The target is a cyclic nucleotide-binding domain-containing protein from Bacteroidales, and the sequence modeled here may be only one domain of it. Proteins of this family typically sense small cyclic nucleotides such as cAMP.

Target sequence: MENIIKGIRRYYPVSDSSLEMLFSHMKKLELPKKHLLIHGGVSDRHVYFIEKGFCRSYCLRDGEEITIWFSREGDITFAMKDLYHNQPGYEYVELLEDCELYAIRIDELNQIYETNIEIANWGRIIHQECLLYMDIHHINRLYLPAKERYEQLLREQPDVIHRAQLGYIASFLGMTPQHLSRLRSES

The site lies mostly on target helices, with a short loop at Leu144 and Pro145. It offers a greasy, partly aromatic surface made of Leu131, Leu132, Tyr133, Ile136, Ile139 and Tyr143. Around that surface sit acidic residues, Glu129, Asp135, Glu148 and Glu156, with the basic Arg155 among them. A binder therefore has two things to work with: hydrophobic patches to cover and charges to pair.

The binder is a 90-residue minibinder.

Starting sequence: FRKLFEELKKLDMKEVLDELRKILNKIKDESEKKHKGKPKSRQLGRYFEMVDKLIDRFKEKLDKGELTPEDKDFIISFFMKLFAKLLFFM

Computed backbone of the complex, before any changes:
């Protein structure tokens, strides 16, 4: 659980005792590449912590996949509507590598927030960071040229380039695979 | 913000963009004071960098003659919204 601990402590100095309590509510999962962890339209009431592996979140628009997020070691993934409204969302989460995950039920995590100030502070901070990330990504897609969006990805999330196939990266950046291929050959 | 919006409207586009950068730097300085001695938010830092880069892009468009008089009110409103988000999250 080294990567999960590092991921949590990147945002808040959670004590060993609070981490041990949090982990006691988790279930370990070992799942293969290409497994669909979360299916759009199907309720999934868990938050998944990634110890090993890589995954993407995508949605469907007129039958086409639109990649909206990549998650790696130390990150969490979940269905947004389940997290906040206990309802099935539109997100699909697909494993892009063999993964070691730790799942916690949303209602249990919410109870921990009520009784453990360190985990509550971590939860508050990670929600703020995710919101800022999403707003930056949204604004950049509207106003930054494709080349600058690609260069930002290289700088901020360099392992995505090597761990995700071209089509998923292009979808994430809001450009064609042909355009991305050209940008990669020029760098 | 309404008073700042009206003051910015009186300026030409180059002056608007210069003033927007000054405001961003003031907000950045206030953020650094508020968070002195605390862990820095990576995403908040990236947000400041994004706004800075967007100002640069509009300056480039101005230099190339790609902005119209109608763009001024949009640009002012756009950056005022970004500043409000920065002030909310810092």

Its third helix provides most of the interface. Tyr47 sits against target Leu132, Asp135 and Ile136, Gln43 lies over Glu129, Leu132 and Tyr133, and Arg42 and Arg46 pair with Glu156. The fourth helix adds Phe74 and Phe78 against Tyr143, Lys85 paired with Asp135, and Phe89 near Gln128, Leu131 and Leu132. Each step below makes one substitution in the best design so far, called the parent sequence. All effects on binding described here are estimated from modeled structures, which are themselves computed, and none has been tested in the laboratory.

## Step 1: Pro39Ile

Pro39 sits in the binder loop leading into helix 3, and Pro39Ile is predicted to be advantageous. The proline has no lasting contact with the target, whereas the isoleucine rests against target Tyr12. A plausible reason is that a greasy side chain gains an aromatic neighbor where there was none. The substitution is carried forward, so the parent sequence now has Ile39.

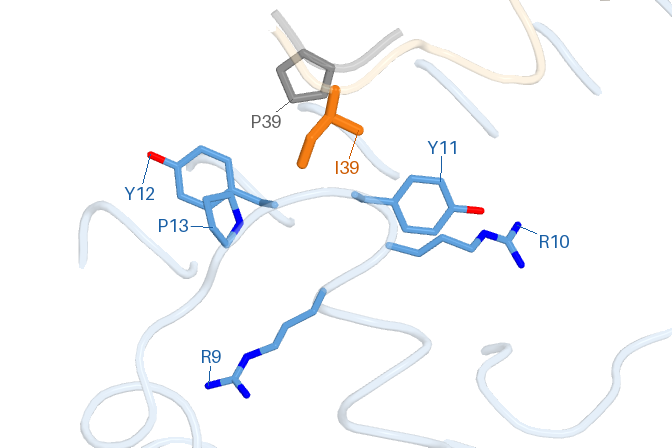
Close-up of Pro39Ile, with the old side chain in gray, the new one in orange and target residues Arg9, Arg10, Tyr11, Tyr12 and Pro13 in blue. In every panel, a dashed line is a polar contact in that particular model; the text counts only contacts that most of the models share.

## Step 2: Arg42Pro

Arg42 opens binder helix 3, and Arg42Pro is predicted to be tolerated, scoring about level with the parent sequence. The arginine side chain forms a salt bridge with target Glu156 and a hydrogen bond to that residue's backbone, though it also sits near the like-charged Arg10. Proline gives up both bonds and touches Arg10 and Tyr11 instead. Elsewhere, Ile39 reaches Tyr11, Met50 reaches Asn140, and Arg46 bonds to the backbone of Glu156 but leaves Ile136. These gains may offset the lost charge pairing. The parent sequence keeps Arg42.

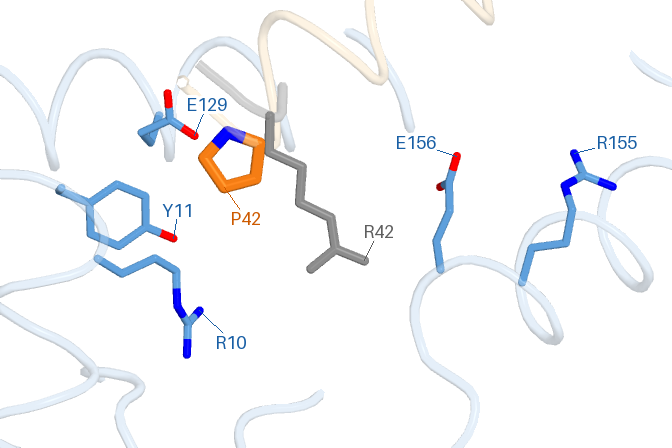
Close-up of Arg42Pro, with target residues Arg10, Tyr11, Glu129, Arg155 and Glu156.

## Step 3: Ser41Gly

Ser41 is the last loop residue before binder helix 3. Ser41Gly neither gains nor loses noticeably in the prediction. The serine hydrogen-bonds to target Glu129; glycine, with no side chain to offer, keeps only a marginal contact there. Arg42 also loses its salt bridge and hydrogen bond to Glu156, and Arg46 moves off Ile136. So many losses would suggest a penalty, and the contacts do not explain why none appears. The parent sequence stays as it was.

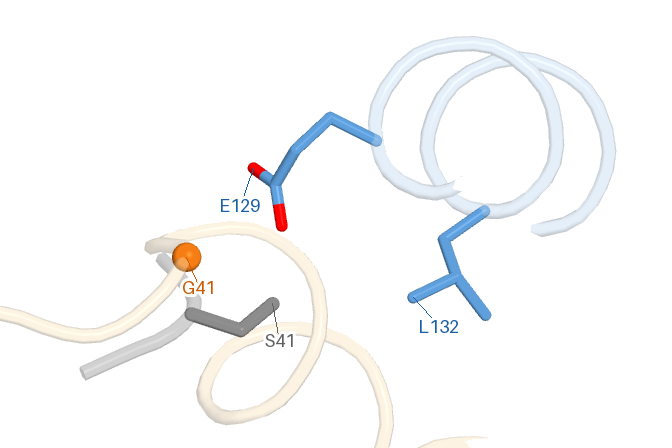
Close-up of Ser41Gly, with target residues Glu129 and Leu132.

## Step 4: Leu54Gln

Leu54 lies on binder helix 3, against the ring of target Tyr143. Leu54Gln is predicted to impair binding. The glutamine makes only faint contact with Ile139, Asn140 and Tyr143, and a new contact between the binder's Lys53 and target Leu144 does not rescue the score. The likely reason is polarity: an amide is a poorer partner than a hydrocarbon side chain for this largely greasy spot. Leu54 is retained.

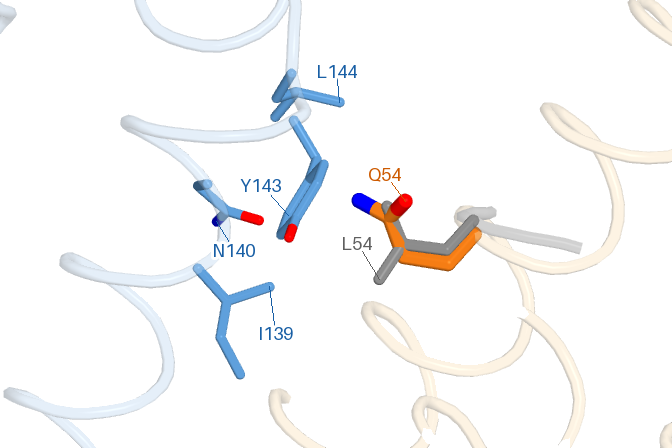
Close-up of Leu54Gln, with target residues Ile139, Asn140, Tyr143 and Leu144.

## Step 5: Arg57Lys

Arg57 sits further along binder helix 3, near the target's loop, and Arg57Lys is predicted to be harmless. The arginine side chain hydrogen-bonds to the backbone of target Tyr143 and rests on Pro145. Lysine keeps the positive charge but only grazes both residues. Meanwhile, the binder's Lys53 picks up a salt bridge with Glu148, which may compensate. With no clear advantage, the substitution is not adopted.

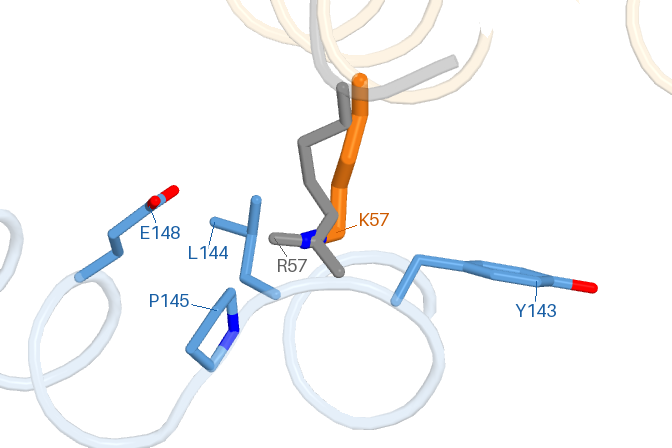
Close-up of Arg57Lys, with target residues Tyr143, Leu144, Pro145 and Glu148.

## Step 6: Phe78Val

Phe78 projects from binder helix 4 onto target Tyr143. With Phe78Val, the design comes out behind the parent sequence in the prediction. Valine still touches Tyr143, but it is smaller and has no ring, so it probably covers less of the tyrosine. The salt bridge between the binder's Arg42 and target Glu156 also disappears, which may contribute. Phe78 stays.

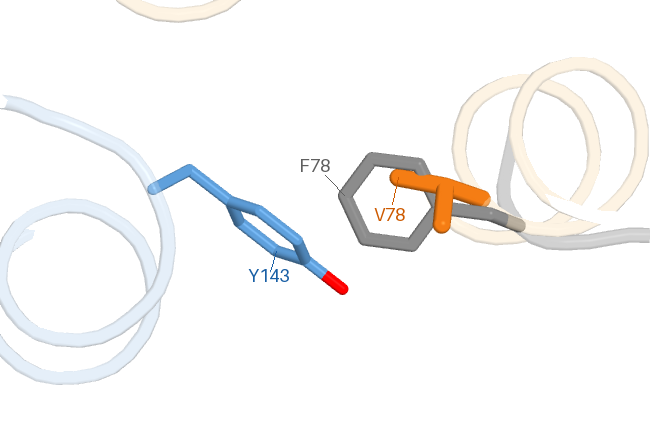
Close-up of Phe78Val, with target residue Tyr143.

## Step 7: Phe74Leu

Phe74 is one helical turn before Phe78 on binder helix 4. Phe74Leu is predicted to be tolerated, with a score close to the parent's. In the current parent, the phenylalanine has only a slight contact with target Tyr143, and leucine has no lasting contact at all. The simplest inference is that little was at stake here, since the original ring was contributing little to the interface. The parent sequence is unchanged.

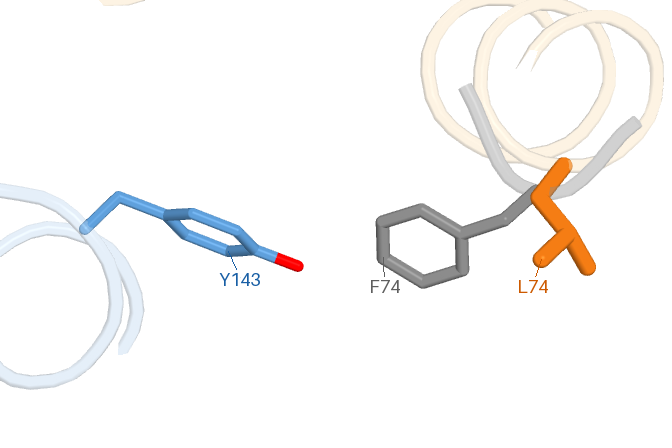
Close-up of Phe74Leu, with target residue Tyr143.

## Step 8: Tyr47Ser

Tyr47 is near the middle of the interface on binder helix 3, and Tyr47Ser is predicted to be severely damaging. The tyrosine lies against target Leu132, Asp135 and Ile136 and hydrogen-bonds to Asp135. With serine, the model no longer places the binder reliably on the target, so the new contacts cannot be read. Losing a large aromatic side chain from a greasy patch is the probable cause. Tyr47 remains.

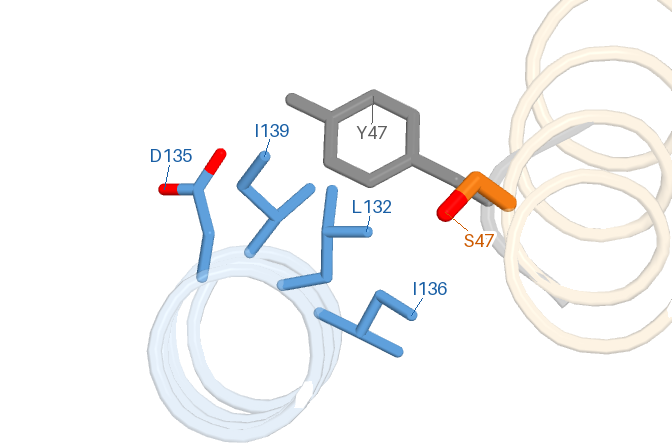
Close-up of Tyr47Ser, with the variant laid onto the earlier design's pose and target residues Leu132, Asp135, Ile136 and Ile139.

## Step 9: Leu44Ser

Leu44 is on binder helix 3, at the edge of the interface. Leu44Ser is inferior by the score. Yet leucine makes only a slight contact with target Leu132, and serine does much the same. The interface contacts therefore do not explain the drop; they show only that swapping a greasy residue for a small polar one carries a predicted cost. The parent sequence keeps Leu44.

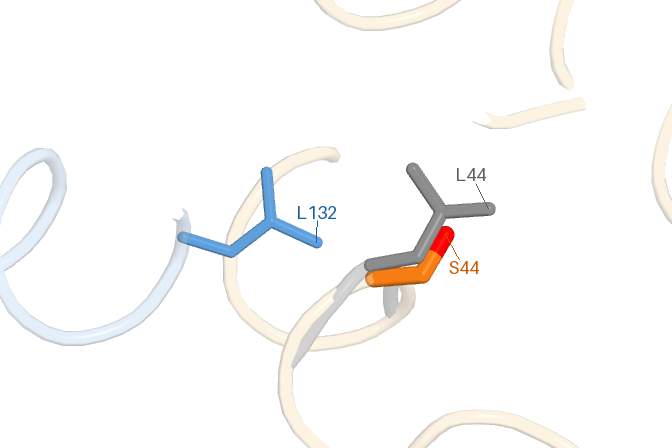
Close-up of Leu44Ser, with target residue Leu132.

## Step 10: Gln43Lys

Gln43 lies in the first turn of binder helix 3, and Gln43Lys is predicted to be harmful. Lysine still covers target Glu129, Leu132 and Tyr133, but the hydrogen bond from residue 43's own backbone to Glu129 is gone. Arg42 also loses both its bonds to Glu156, and Arg46 its contact with Ile136. Those arginine losses accompanied Ser41Gly too, without a penalty, so the missing backbone bond is the likelier reason, though not a proven one. Gln43 is kept.

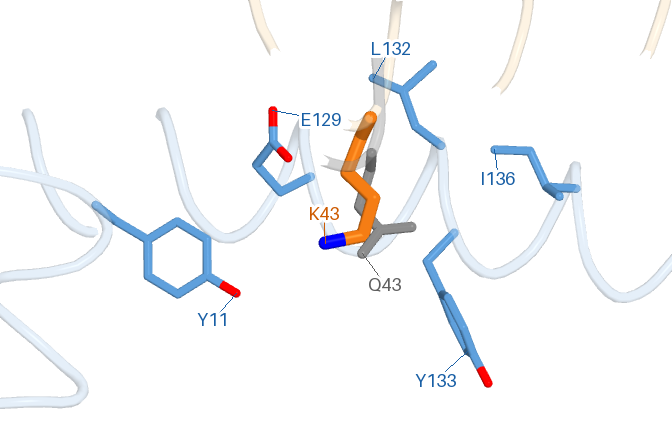
Close-up of Gln43Lys, with target residues Tyr11, Glu129, Leu132, Tyr133 and Ile136.

## Step 11: Lys53Arg

Lys53 is on binder helix 3, facing the end of the site near the target's loop. Lys53Arg is predicted to improve binding. The lysine sits near target Arg155, a like charge, while the arginine forms a salt bridge with Glu148. Met50 also gains a contact with Asn140. Pairing with an opposite charge in place of crowding a like one is a reasonable explanation. This substitution is carried forward, and the parent sequence now has Ile39 and Arg53.

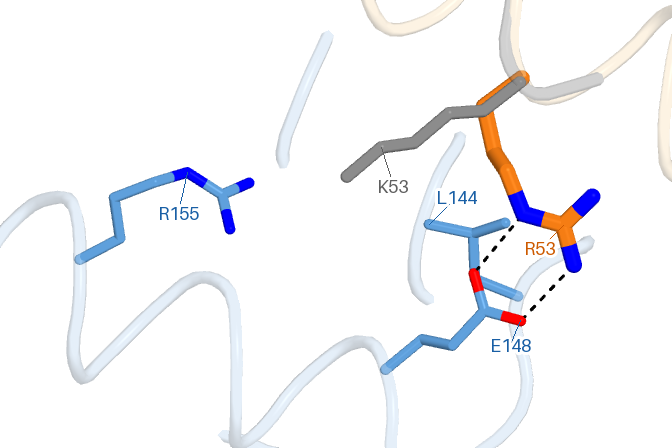
Close-up of Lys53Arg, with target residues Leu144, Glu148 and Arg155.

## Step 12: Ser41Trp

Ser41Trp returns to the loop residue before binder helix 3 and is predicted to be damaging. The tryptophan gives up the hydrogen bond to target Glu129 and lies against Gln128 instead, while Arg42 loses its salt bridge and hydrogen bond to Glu156. Glycine at this position lost the same bonds at no predicted cost, so they are unlikely to be the whole story. The sheer bulk of tryptophan may be the difference. Ser41 stays in the parent sequence.

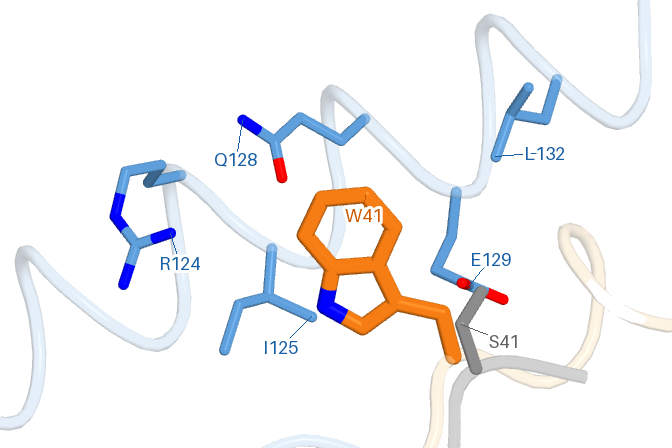
Close-up of Ser41Trp, with target residues Arg124, Ile125, Gln128, Glu129 and Leu132.

## Step 13: Gln43Trp

Gln43Trp places a large aromatic residue in the first turn of binder helix 3, and its score is on a par with the parent's. The backbone hydrogen bond to target Glu129 survives, and the ring system extends the contact to Ile136 and Glu156. Around it, charges rearrange: Arg42 loses its salt bridge with Glu156 but its backbone bonds to Glu129, Glu49 moves from the like-charged Glu156 to pair with Arg155, and Arg46 leaves Ile136 and ends up near Arg155. Gains and losses plausibly cancel. Gln43 is retained.

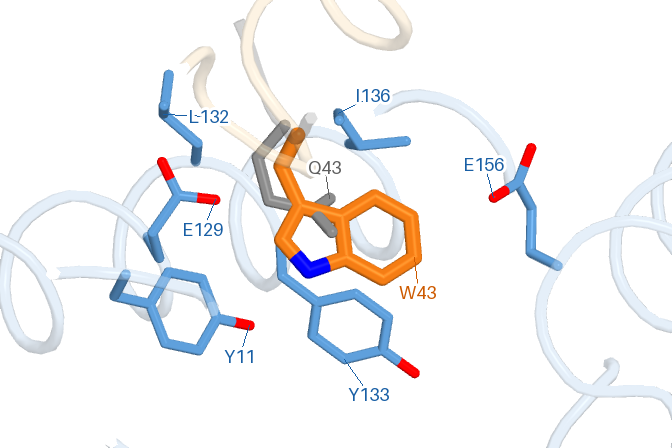
Close-up of Gln43Trp, with target residues Tyr11, Glu129, Leu132, Tyr133, Ile136 and Glu156.

## Step 14: Phe78Trp

Phe78Trp enlarges the aromatic side chain on binder helix 4, and by the score it is inferior to the parent sequence. Tryptophan keeps the contact with target Tyr143 and adds one with Ile139, so the contacts alone do not account for the loss. One possibility is that the larger ring system is too bulky for the space, just as valine may have been too small. The phenylalanine remains.

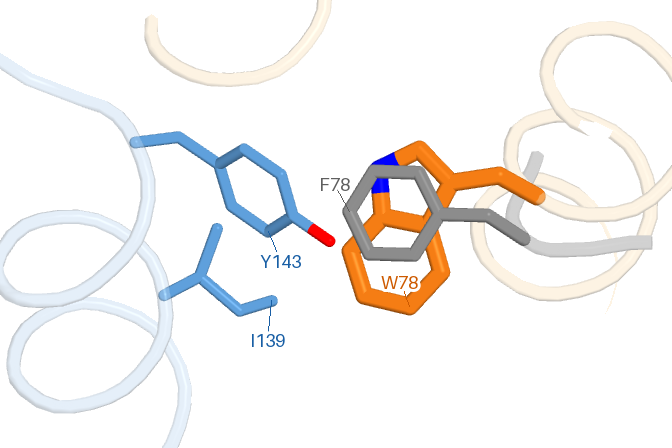
Close-up of Phe78Trp, with target residues Ile139 and Tyr143.

## Step 15: Tyr47Phe

Tyr47Phe removes only the hydroxyl group from the central tyrosine of binder helix 3, and it is predicted to be tolerated. The hydrogen bond to target Asp135 is lost, but the ring still lies against Leu132, Asp135 and Ile136. Set beside the collapse seen with serine, this suggests that the aromatic ring matters far more than the hydroxyl. The parent sequence keeps its tyrosine.

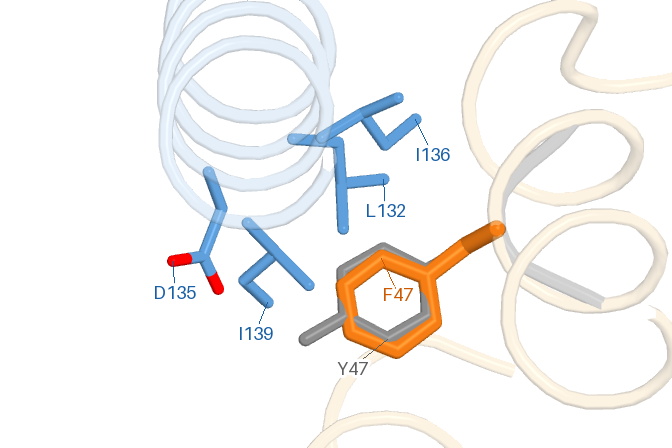
Close-up of Tyr47Phe, with target residues Leu132, Asp135, Ile136 and Ile139.

## Step 16: Leu54Val

Leu54Val trims the greasy side chain facing target Tyr143 from binder helix 3, and it comes out ahead in the prediction. Valine keeps the contact with Tyr143. Nearby, the binder's Phe58 now reaches Tyr143 as well, and Arg53 touches Leu144, while Met50 lets go of Asn140. Perhaps the smaller side chain leaves room for its neighbors to settle closer. The substitution is carried forward, so the parent sequence now has Ile39, Arg53 and Val54.

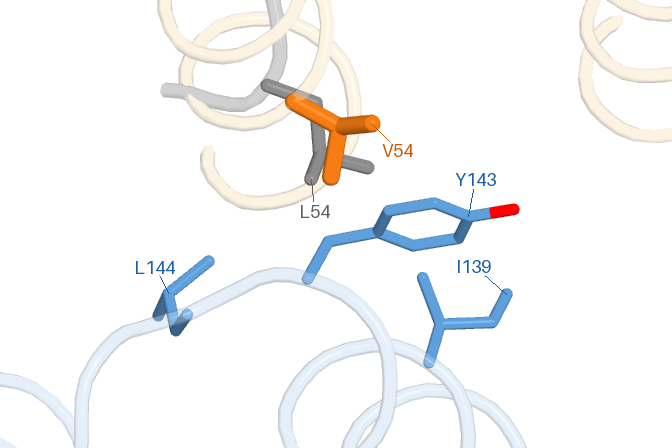
Close-up of Leu54Val, with target residues Ile139, Tyr143 and Leu144.

## Step 17: Glu49Asp

Glu49 is on binder helix 3 and has no lasting contact with the target in the current parent. Glu49Asp makes no real difference to the predicted binding. Aspartate carries the same charge on a shorter side chain and is equally detached from the target. The binder's Leu82 gains a contact with target Ile139, without a visible benefit. A neutral result fits a position that takes little part in the interface. Glu49 is kept.

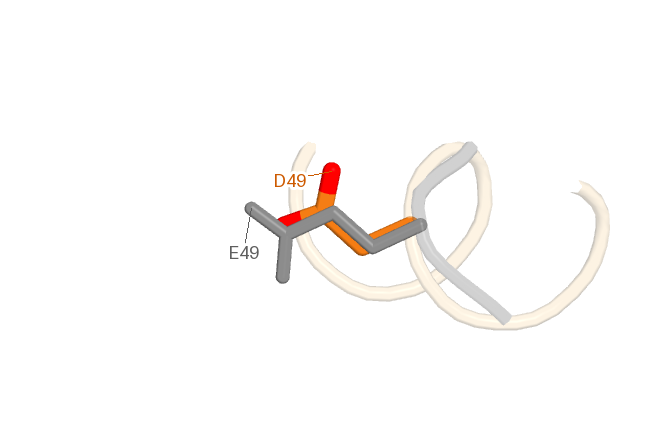
Close-up of Glu49Asp, where no target residue is close enough to be drawn.

## Step 18: Arg57His

Arg57His changes the binder helix 3 residue beside the target's loop, and it is predicted to be harmless. Histidine loses the hydrogen bond to the backbone of target Tyr143 and the contact with Pro145, but it lies against Tyr143. That remaining contact may be enough to hold the score level. As with lysine, the substitution offers no advantage, and Arg57 stays.

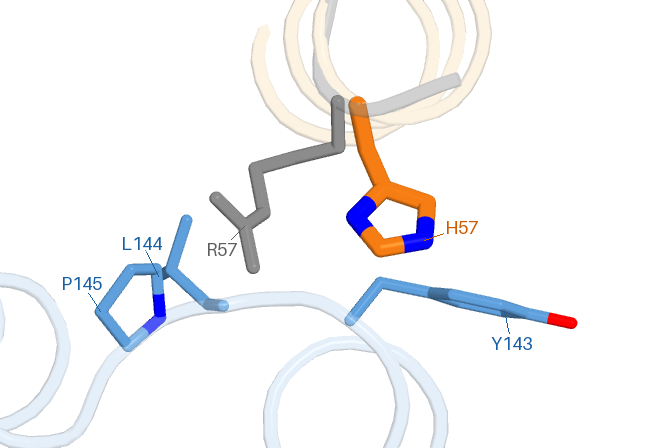
Close-up of Arg57His, with target residues Tyr143, Leu144 and Pro145.

## The final design

The best design carries three substitutions relative to the start: Pro39Ile, Lys53Arg and Leu54Val. It is predicted to be far superior to the starting sequence.

Final sequence: FRKLFEELKKLDMKEVLDELRKILNKIKDESEKKHKGKIKSRQLGRYFEMVDRVIDRFKEKLDKGELTPEDKDFIISFFMKLFAKLLFFM

In its modeled interface, Arg53 pairs with target Glu148 and touches Leu144, while Val54 and Phe58 join Phe78 around Tyr143. The contact between Ile39 and Tyr12 is no longer among the steady ones, so the reason for that substitution's benefit is less certain than it first appeared.

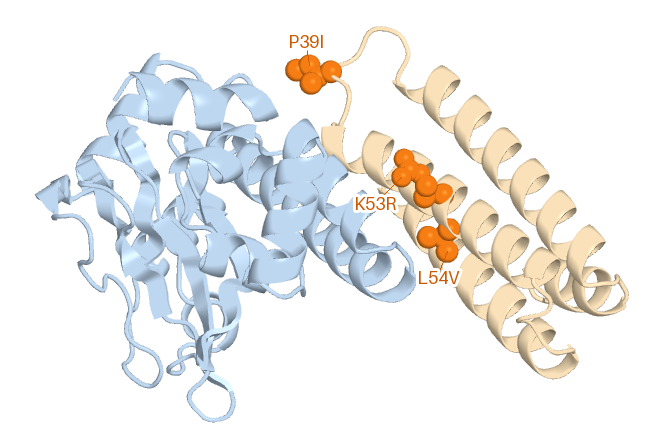
The whole final complex, with the target in pale blue, the binder in pale orange and the side chains that differ from the start as orange spheres.

## What this target wants from a binder

The predictions favor an aromatic residue at binder position 47, set against target Leu132, Asp135 and Ile136. Tyrosine and phenylalanine score alike, while serine is heavily penalized.

Around target Tyr143, they favor well-sized greasy side chains. At position 54, valine beats leucine, and glutamine falls behind. At position 78, phenylalanine is preferred over both the smaller valine and the larger tryptophan. Position 74 matters little.

At position 53, an arginine that can pair with target Glu148 is favored over lysine. Position 57 is more forgiving: arginine, lysine and histidine score about the same.

Near target Glu129, position 43 accepts glutamine or tryptophan but not lysine, perhaps because only the first two keep the backbone hydrogen bond. Position 41 accepts serine or glycine, while tryptophan is best avoided. The salt bridge from Arg42 to Glu156 looks useful in the model, yet proline there costs nothing noticeable. In the loop before helix 3, isoleucine is favored over proline at position 39, and at position 44 leucine is favored over serine, for reasons the contacts do not settle.

Overall, the predictions favor covering the greasy surface with side chains of the right size, matching the acidic rim with positive charge, and keeping small polar residues out of the center.